The target is a cupin domain-containing protein from Actinomycetota.

Target sequence: MSPVVPIAARRRHETPAGVMTTLASPTLGATTRLSLWEVAMAAGASGPLHTIDSEQIWTLFEGEIAITVGERREVLRPGDTLAVAGGVGRQVQATTDARLLVCGNGDAVASVPGQPTPLGTPPWIA

Starting binder sequence: SDDDLEPVPYQNSPDPDVKPYIFYRFDEDDPDLVTVYPGTIKKSGKRTYLKGVELTFNEALDFFPGMKDAR

Here is the predicted structure of the unmutated complex.
């Protein structure tokens, strides 16, 4: 089986916050640990406040976003890259239409700060 | 009871004998609130699930995009 994941095989999930497109994951291209997905957000869109239990790398290719990480607010512009530690609360807002790439562990578990039950692995990461 | 919960399957269980699901119940008084219960359905049909997580429906869709608007 070819190790290449062609663009036509990408898996797509639409959410109120944006469109998540999986490029590679344990279930798409048989990675052993990492997942890679694209996030497209419309201007004014906002994601939920949440935690992820492992590290993620965020790289912005188009537009502008603000991400709150813990008590810090970081603004990303095209070409900017941010590492987000596991366990820290985060929330993203798109100032403009935006497109970004995120890399993280394929078994990452999302939770809501202040609620003890973990939600599981988001389907675009798994 | 378990029968009141709406099951939504979600992907990527490594165990073929266990199907992961999100169970959920809309709040009777506030139509924008939902409680989600991460859980499983065994081959026997038995449902098991964890303590509920209170979310707005919009938040629930951000985590579980397959959830139906059945309010």
């Amino acid at each position: 089986m070819s190790p290449v994941v062609p663009i036509a095989a990408r898996r797509r999930h639409e959410t109120p916050a944006g469109v998540m497109t999986t490029l590679a994951s344990p279930t798409l291209g048989a990675t052993t640990r990492l997942s890679l997905w694209e996030v497209a957000m419309a201007a004014g869109a906002s994601g939920p406040l949440h935690t992820i239990d492992s590290e993620q790398i965020w790289t912005l290719f188009e537009g502008e976003i603000a991400i709150t990480v813990g008590e810090r607010r970081e603004v990303l512009r095209p070409g900017d890259t941010l590492a987000v530690a596991g366990g820290v609360g985060r929330q993203v807002q798109a100032t403009t239409d935006a497109r970004l790439l995120v890399c993280g562990n394929g078994d990452a578990v999302a939770s809501v700060p202040g609620q003890p039950t973990p939600l599981g692995t988001p389907p675009w990461i798994a | 009871s378990d029968d009141d919960l709406e099951p939504v399957p979600y992907q990527n269980s490594p165990d073929p004998d266990v199907k992961p699901y999100i169970f959920y119940r809309f709040d009777e008084d506030d139509p924008d609130l939902v409680t989600v219960y991460p859980g499983t359905i065994k081959k026997s049909g038995k449902r098991t699930y964890l303590k509920g997580v209170e979310l707005t429906f919009n938040e629930a869709l951000d985590f579980f995009p397959g959830m139906k608007d059945a309010r």

All structures and binding changes here come from a computer model judging predicted interfaces, not from measurement.

## Mutant 1

What does N12→Y do in a loop of the binder?

Predicted binding stays about the same. N12 rests against target T27, and the larger tyrosine also reaches P26 and A126, apparently without benefit. The starting design remains the incumbent, the best so far.

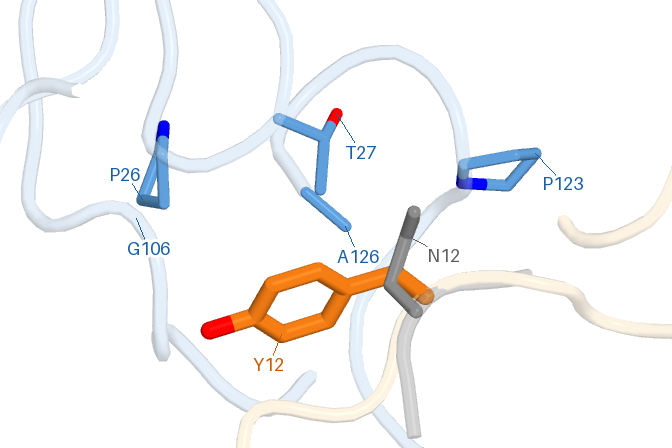
N12→Y near target P26, T27 and A126, with old side chains gray, new ones orange and target residues blue. Each close-up shows one of several predicted models, with close polar atoms joined by dashes; the text follows the consensus of the predictions, so the two can differ.

## Mutant 2

How do P38→T, D62→Y, F63→S and F64→M fare together?

They are predicted to diminish binding sharply, and the model cannot place the mutant reliably. In the incumbent's first helix, D62 hydrogen-bonds to target T15 and the A17 backbone, while F63 lies against target P48, H50, A110, V112 and L119. Binder P38 and F64 also touch that leucine. Stripping this largely hydrophobic cover is a plausible cause, though no single replacement can be blamed.

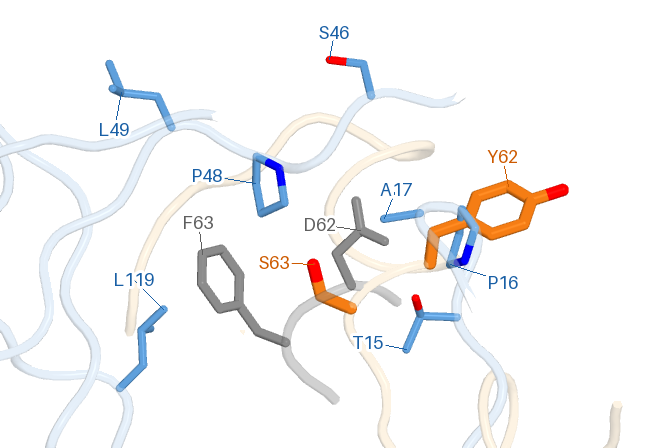
D62→Y and F63→S laid onto the incumbent's pose near target T15, A17, P48 and L119.

## Mutant 3

What follows from reversing a binder loop's charge with K51→E?

The replacement is predicted to boost binding, and this mutant becomes the incumbent. Either residue hydrogen-bonds through its backbone to target T117. Binder L50 gains contact with target P118, while binder F63 loses target A110. The new charge may suit the loop better, but the contacts give no clear explanation.

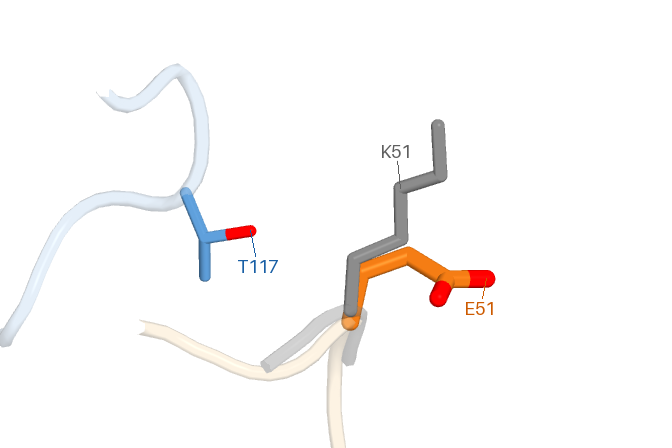
K51→E beside target T117.

## Mutant 4

Does P16→E in a binder loop matter?

Yes, it is predicted to diminish binding. Neither residue keeps contact with the target, so the interface does not explain the loss. Proline restricts the backbone and may help shape this loop.

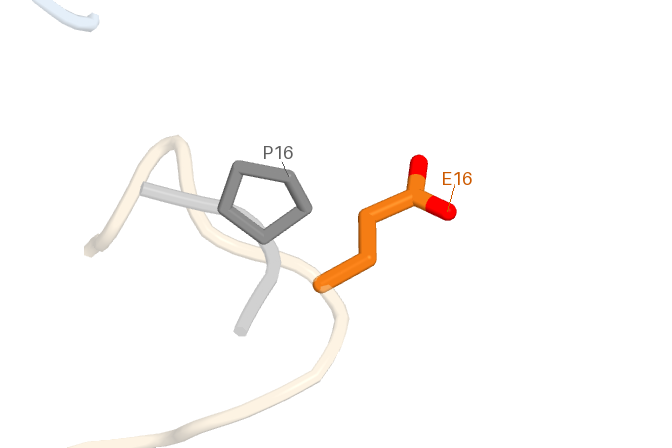
P16→E, with no target residue close enough to draw.

## Mutant 5

What happens with L33→K in the binder's third strand?

Predicted binding hardly changes, so the incumbent stays. Both side chains lie off the interface, which probably explains why a charge can stand in for a hydrophobic group.

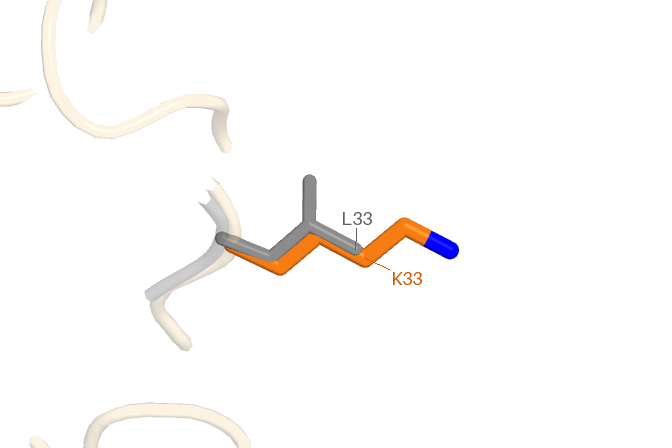
L33→K, with no target residue in range.

## Mutant 6

What is the effect of E59→Q in the binder's first helix?

The model expects much the same binding. Neither the acid nor the amide engages the target. Binder F63 regains target A110, but the mutant does not displace the incumbent.

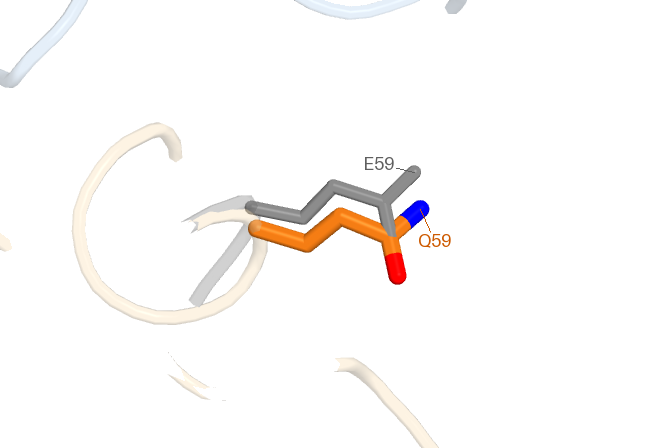
E59→Q, with no target residue nearby.

## Mutant 7

How does a binder loop respond to G52→L?

Binding is predicted to diminish greatly. Glycine only grazes target Q115 and T117, and leucine grazes just T117, a change too small to explain the result. Glycine permits backbone angles that leucine disfavors, which may matter between binder E51 and V53, both in contact with the target.

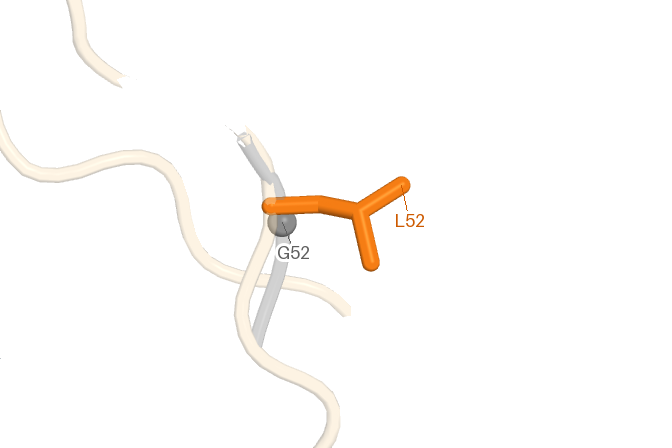
G52→L, with no target residue close enough to show.

## Mutant 8

What comes of Y10→S in a binder loop?

This replacement is predicted to diminish binding. Y10 hydrogen-bonds to the backbone of target L119, G120 and T121 and leans on G120, T121 and P123. Serine keeps a hydroxyl but seems too short, merely brushing T121. Binder Q11 and L50 also lose target P123 and P118, respectively.

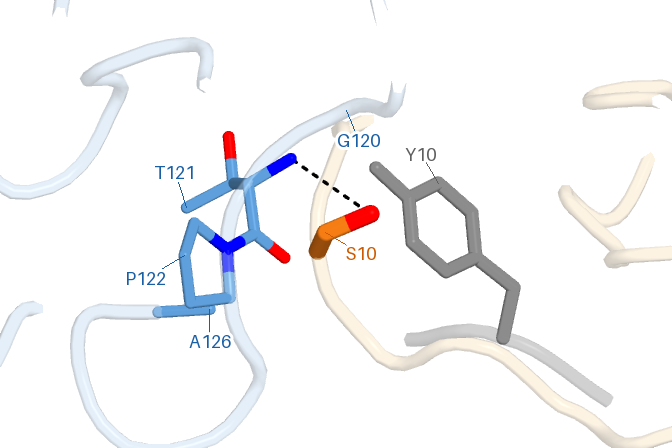
Y10→S near target G120 and T121, with the old binder laid onto the new pose.

## Mutant 9

What does shortening E54→D do in the binder's fifth strand?

It leaves predicted binding essentially level, and the incumbent stands. Aspartate preserves the negative charge and the backbone hydrogen bond to target Q115, so side-chain length seems unimportant. Binder Q11 and N12 slip off target P123 and T27 at no evident net cost.

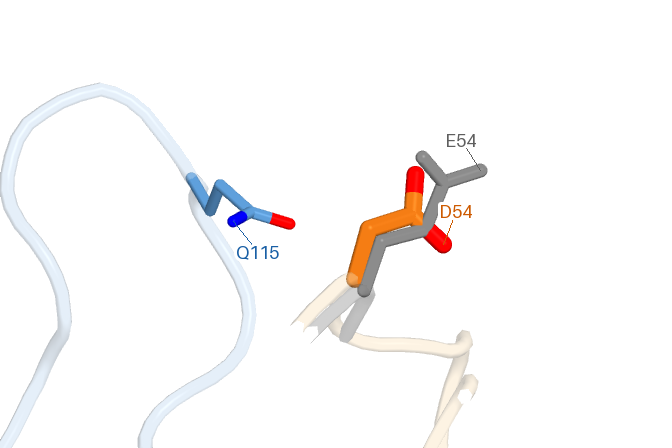
E54→D beside target Q115.

## Mutant 10

What is the outcome of combining N12→Q, P38→I, V53→I and L61→V?

The set is predicted to diminish binding substantially. Binder Q12 adds target R11, and I53 and V61 keep their predecessors' partners. However, I38 loses target T117, binder E51 loses its backbone bond to that threonine, and binder L50 leaves target P118. Bulkier residues at 38 and 53 may displace this target loop, but their effects are not isolated.

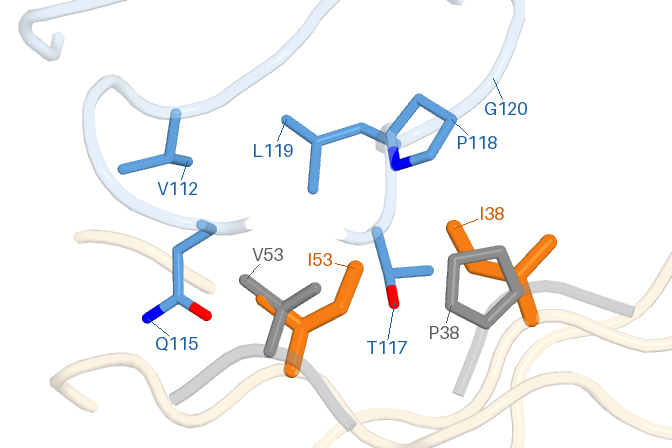
V53→I and P38→I against target Q115, T117 and L119.

## Mutant 11

How does the binder fare with P14→N, I22→M, L50→E and P65→Y?

A large drop in binding is predicted, with no dependable placement on the target. Binder P14 and I22 make only glancing contacts, but L50 lies on target T117 and P118, and P65, in the second helix, nestles against target H13, T15, P123 and W124. Tyrosine may be too large for that niche, though the other replacements could contribute.

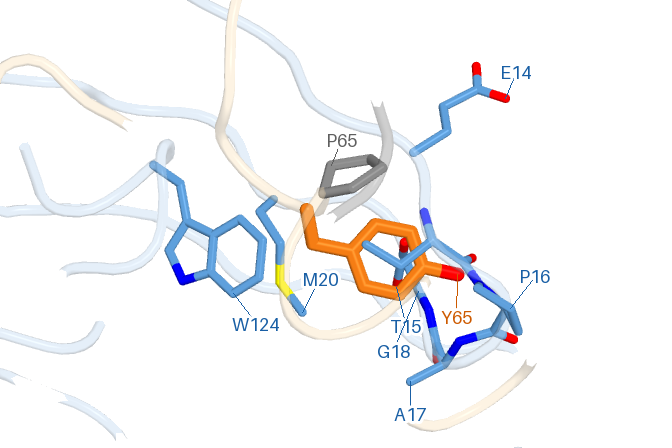
P65→Y laid onto the incumbent's pose near target T15 and W124.

## Mutant 12

What do I22→L, E51→M, L61→M and D62→E do together?

Although mostly conservative, they are predicted to diminish binding severely, and the mutant's pose is uncertain. E51→M removes the charge introduced earlier. Binder L61 and D62 both touch target P16, and a longer glutamate might misalign D62's hydrogen bonds to target T15 and A17. The cause remains unresolved.

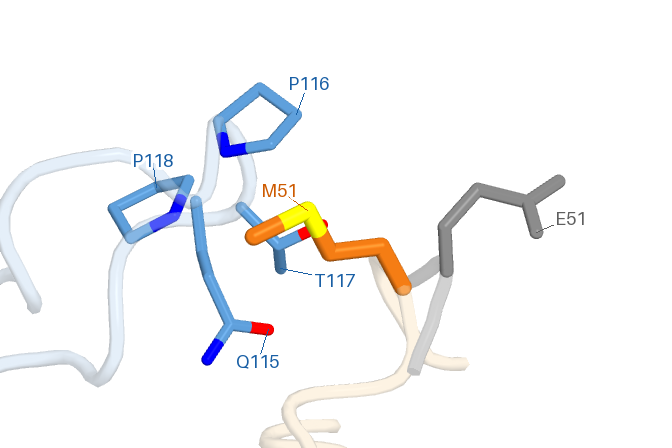
E51→M laid onto the incumbent's pose near target Q115 through P118.

## Mutant 13

What results from Y10→L, Q11→T, P14→V and E54→T?

The combination is predicted to diminish binding. Binder L10 lacks tyrosine's hydrogen bonds. Q11 had bonded to the target's T121 backbone and touched T121, P123 and A126, whereas threonine retains only A126. Binder V14 loses touch with the target, and T54 gives up the backbone bond to target Q115. These losses probably add up.

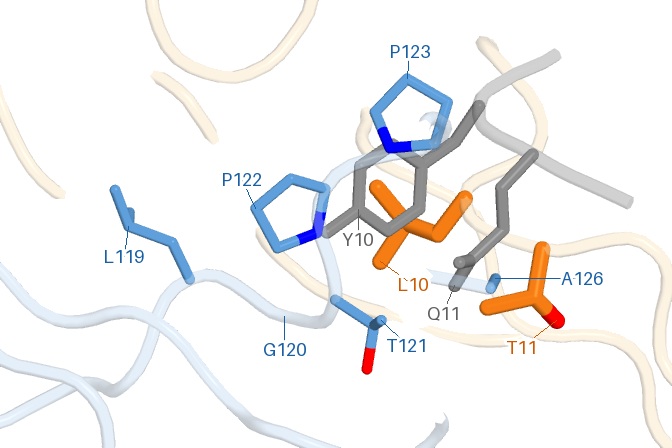
Y10→L and Q11→T beside target L119 through P123 and A126.

## Mutant 14

Where do Q11→L, N12→T, E51→D and F63→V leave the binder?

They are predicted to diminish binding heavily. Binder D51 keeps the backbone bond to target T117, but L11 cannot make glutamine's bond to target T121, and T12 only skims target T27. V63 holds target L119 while losing P48, H50 and V112. Valine likely underfills the ring's site, although this mutant cannot establish that alone.

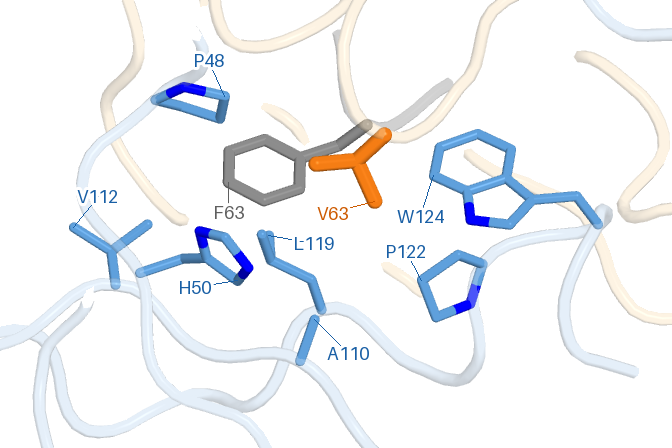
F63→V among target P48, H50, V112 and L119.

## Mutant 15

What does the charge reversal E54→R do to the binder?

It is predicted to diminish binding. The backbone bond to target Q115 survives, so the contacts do not account for the loss. Since aspartate is tolerated, arginine's positive charge or bulk may be responsible.

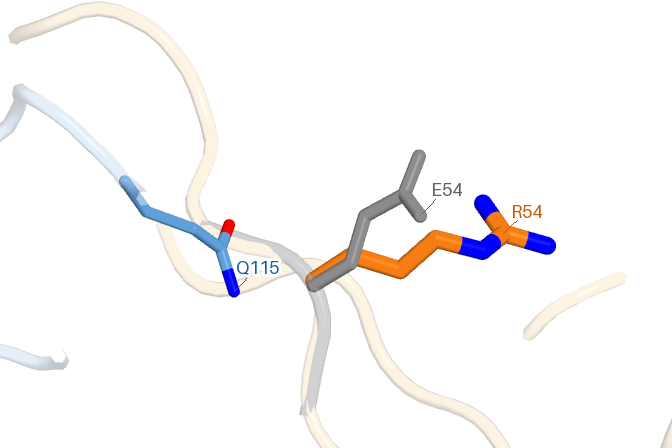
E54→R beside target Q115.

## Mutant 16

How do P16→E, L33→K, L50→K and G66→S perform together?

They are predicted to boost binding, and all four pass into the new incumbent. Only binder position 50 touches the target, with lysine keeping T117 but releasing P118, so the contacts do not explain the gain. Alone, P16→E was unfavorable and L33→K neutral. That suggests L50→K, G66→S in the second helix, or an interplay among the replacements.

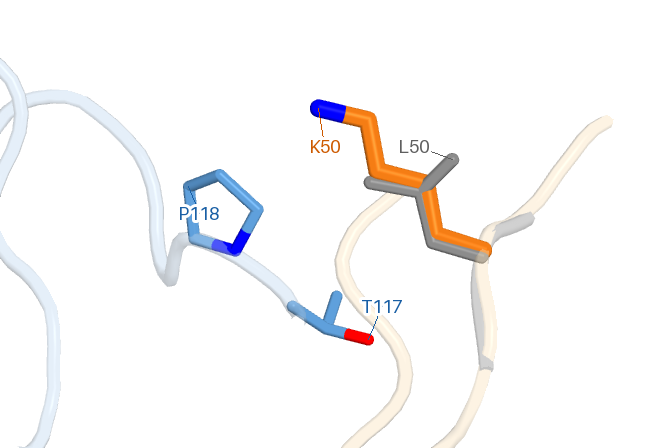
L50→K near target T117 and P118.

## Mutant 17

What happens with L55→Y in the binder's fifth strand?

The model predicts greatly diminished binding. Leucine just reaches target V112, while tyrosine forms a hydrogen bond to target Q115, and binder Y10 engages target T121 and P123 more closely. Yet binder P38 loses target L119, and V53 loses both T117 and L119. The ring may pry apart packing worth more than the new bonds.

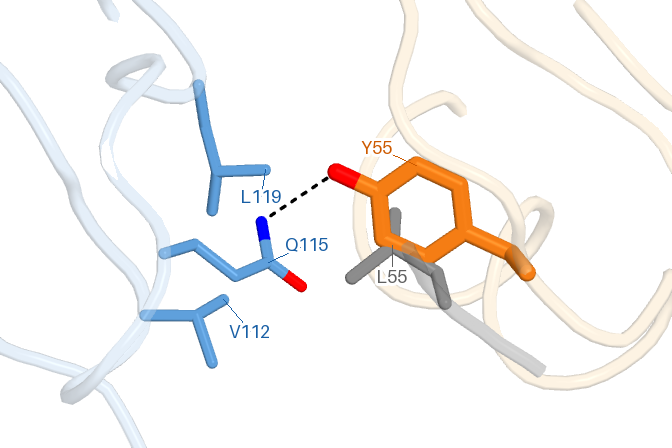
L55→Y near target V112, Q115 and L119.

## Mutant 18

What does the binder's Y10→M replacement do?

Predicted binding is roughly unchanged, and the incumbent is kept. Here Y10 only brushes the target, so there may be less to lose than when serine was tried. Methionine settles against target G120, while binder Q11 loses its bond to the T121 backbone.

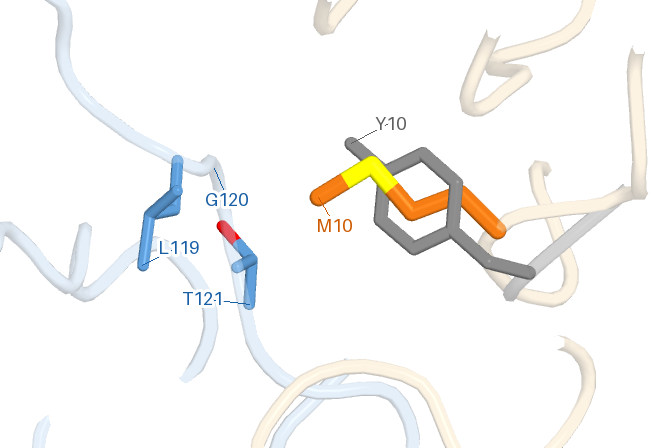
Y10→M beside target L119, G120 and T121.

## What the target wants

The best design is mutant 16, carrying P16→E, L33→K, L50→K, K51→E and G66→S. It has a confidently modelled interface and is predicted to bind far better than the start.

Final binder sequence: SDDDLEPVPYQNSPDEDVKPYIFYRFDEDDPDKVTVYPGTIKKSGKRTYKEGVELTFNEALDFFPSMKDAR

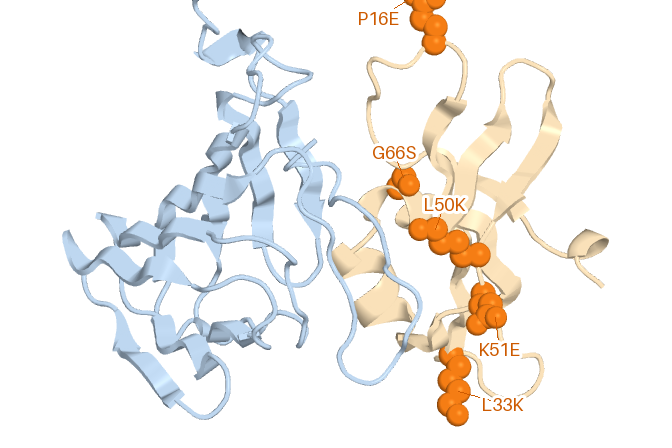
The final complex, with the target pale blue, the binder pale orange and side chains that differ from the start as orange spheres.

The predictions favor hydrophobic cover for target L119 from binder P38, V53, F63 and F64, with F63's ring also spanning target P48, H50 and V112. They favor retaining compact P65 against target W124, short acidic D62 at the target's A17 backbone, N58 and L61 on target P16, and polar Q11 at the target's T121 backbone. Evidence for these side chains comes from modelled contacts and combined replacements, so their individual importance is uncertain.

Along target Q115 and T117, the predictions favor backbone hydrogen bonds from binder positions 54 and 51, with an acid at 54, glutamate over lysine at 51 and glycine at 52. Position 10 seems to suit a large side chain, while 12, 33 and 59 tolerate the changes tried singly. The replacements to avoid are serine at 10, leucine at 52, arginine at 54, tyrosine at 55 and P16→E on its own, along with combinations that disturb the packing around target T117 and L119.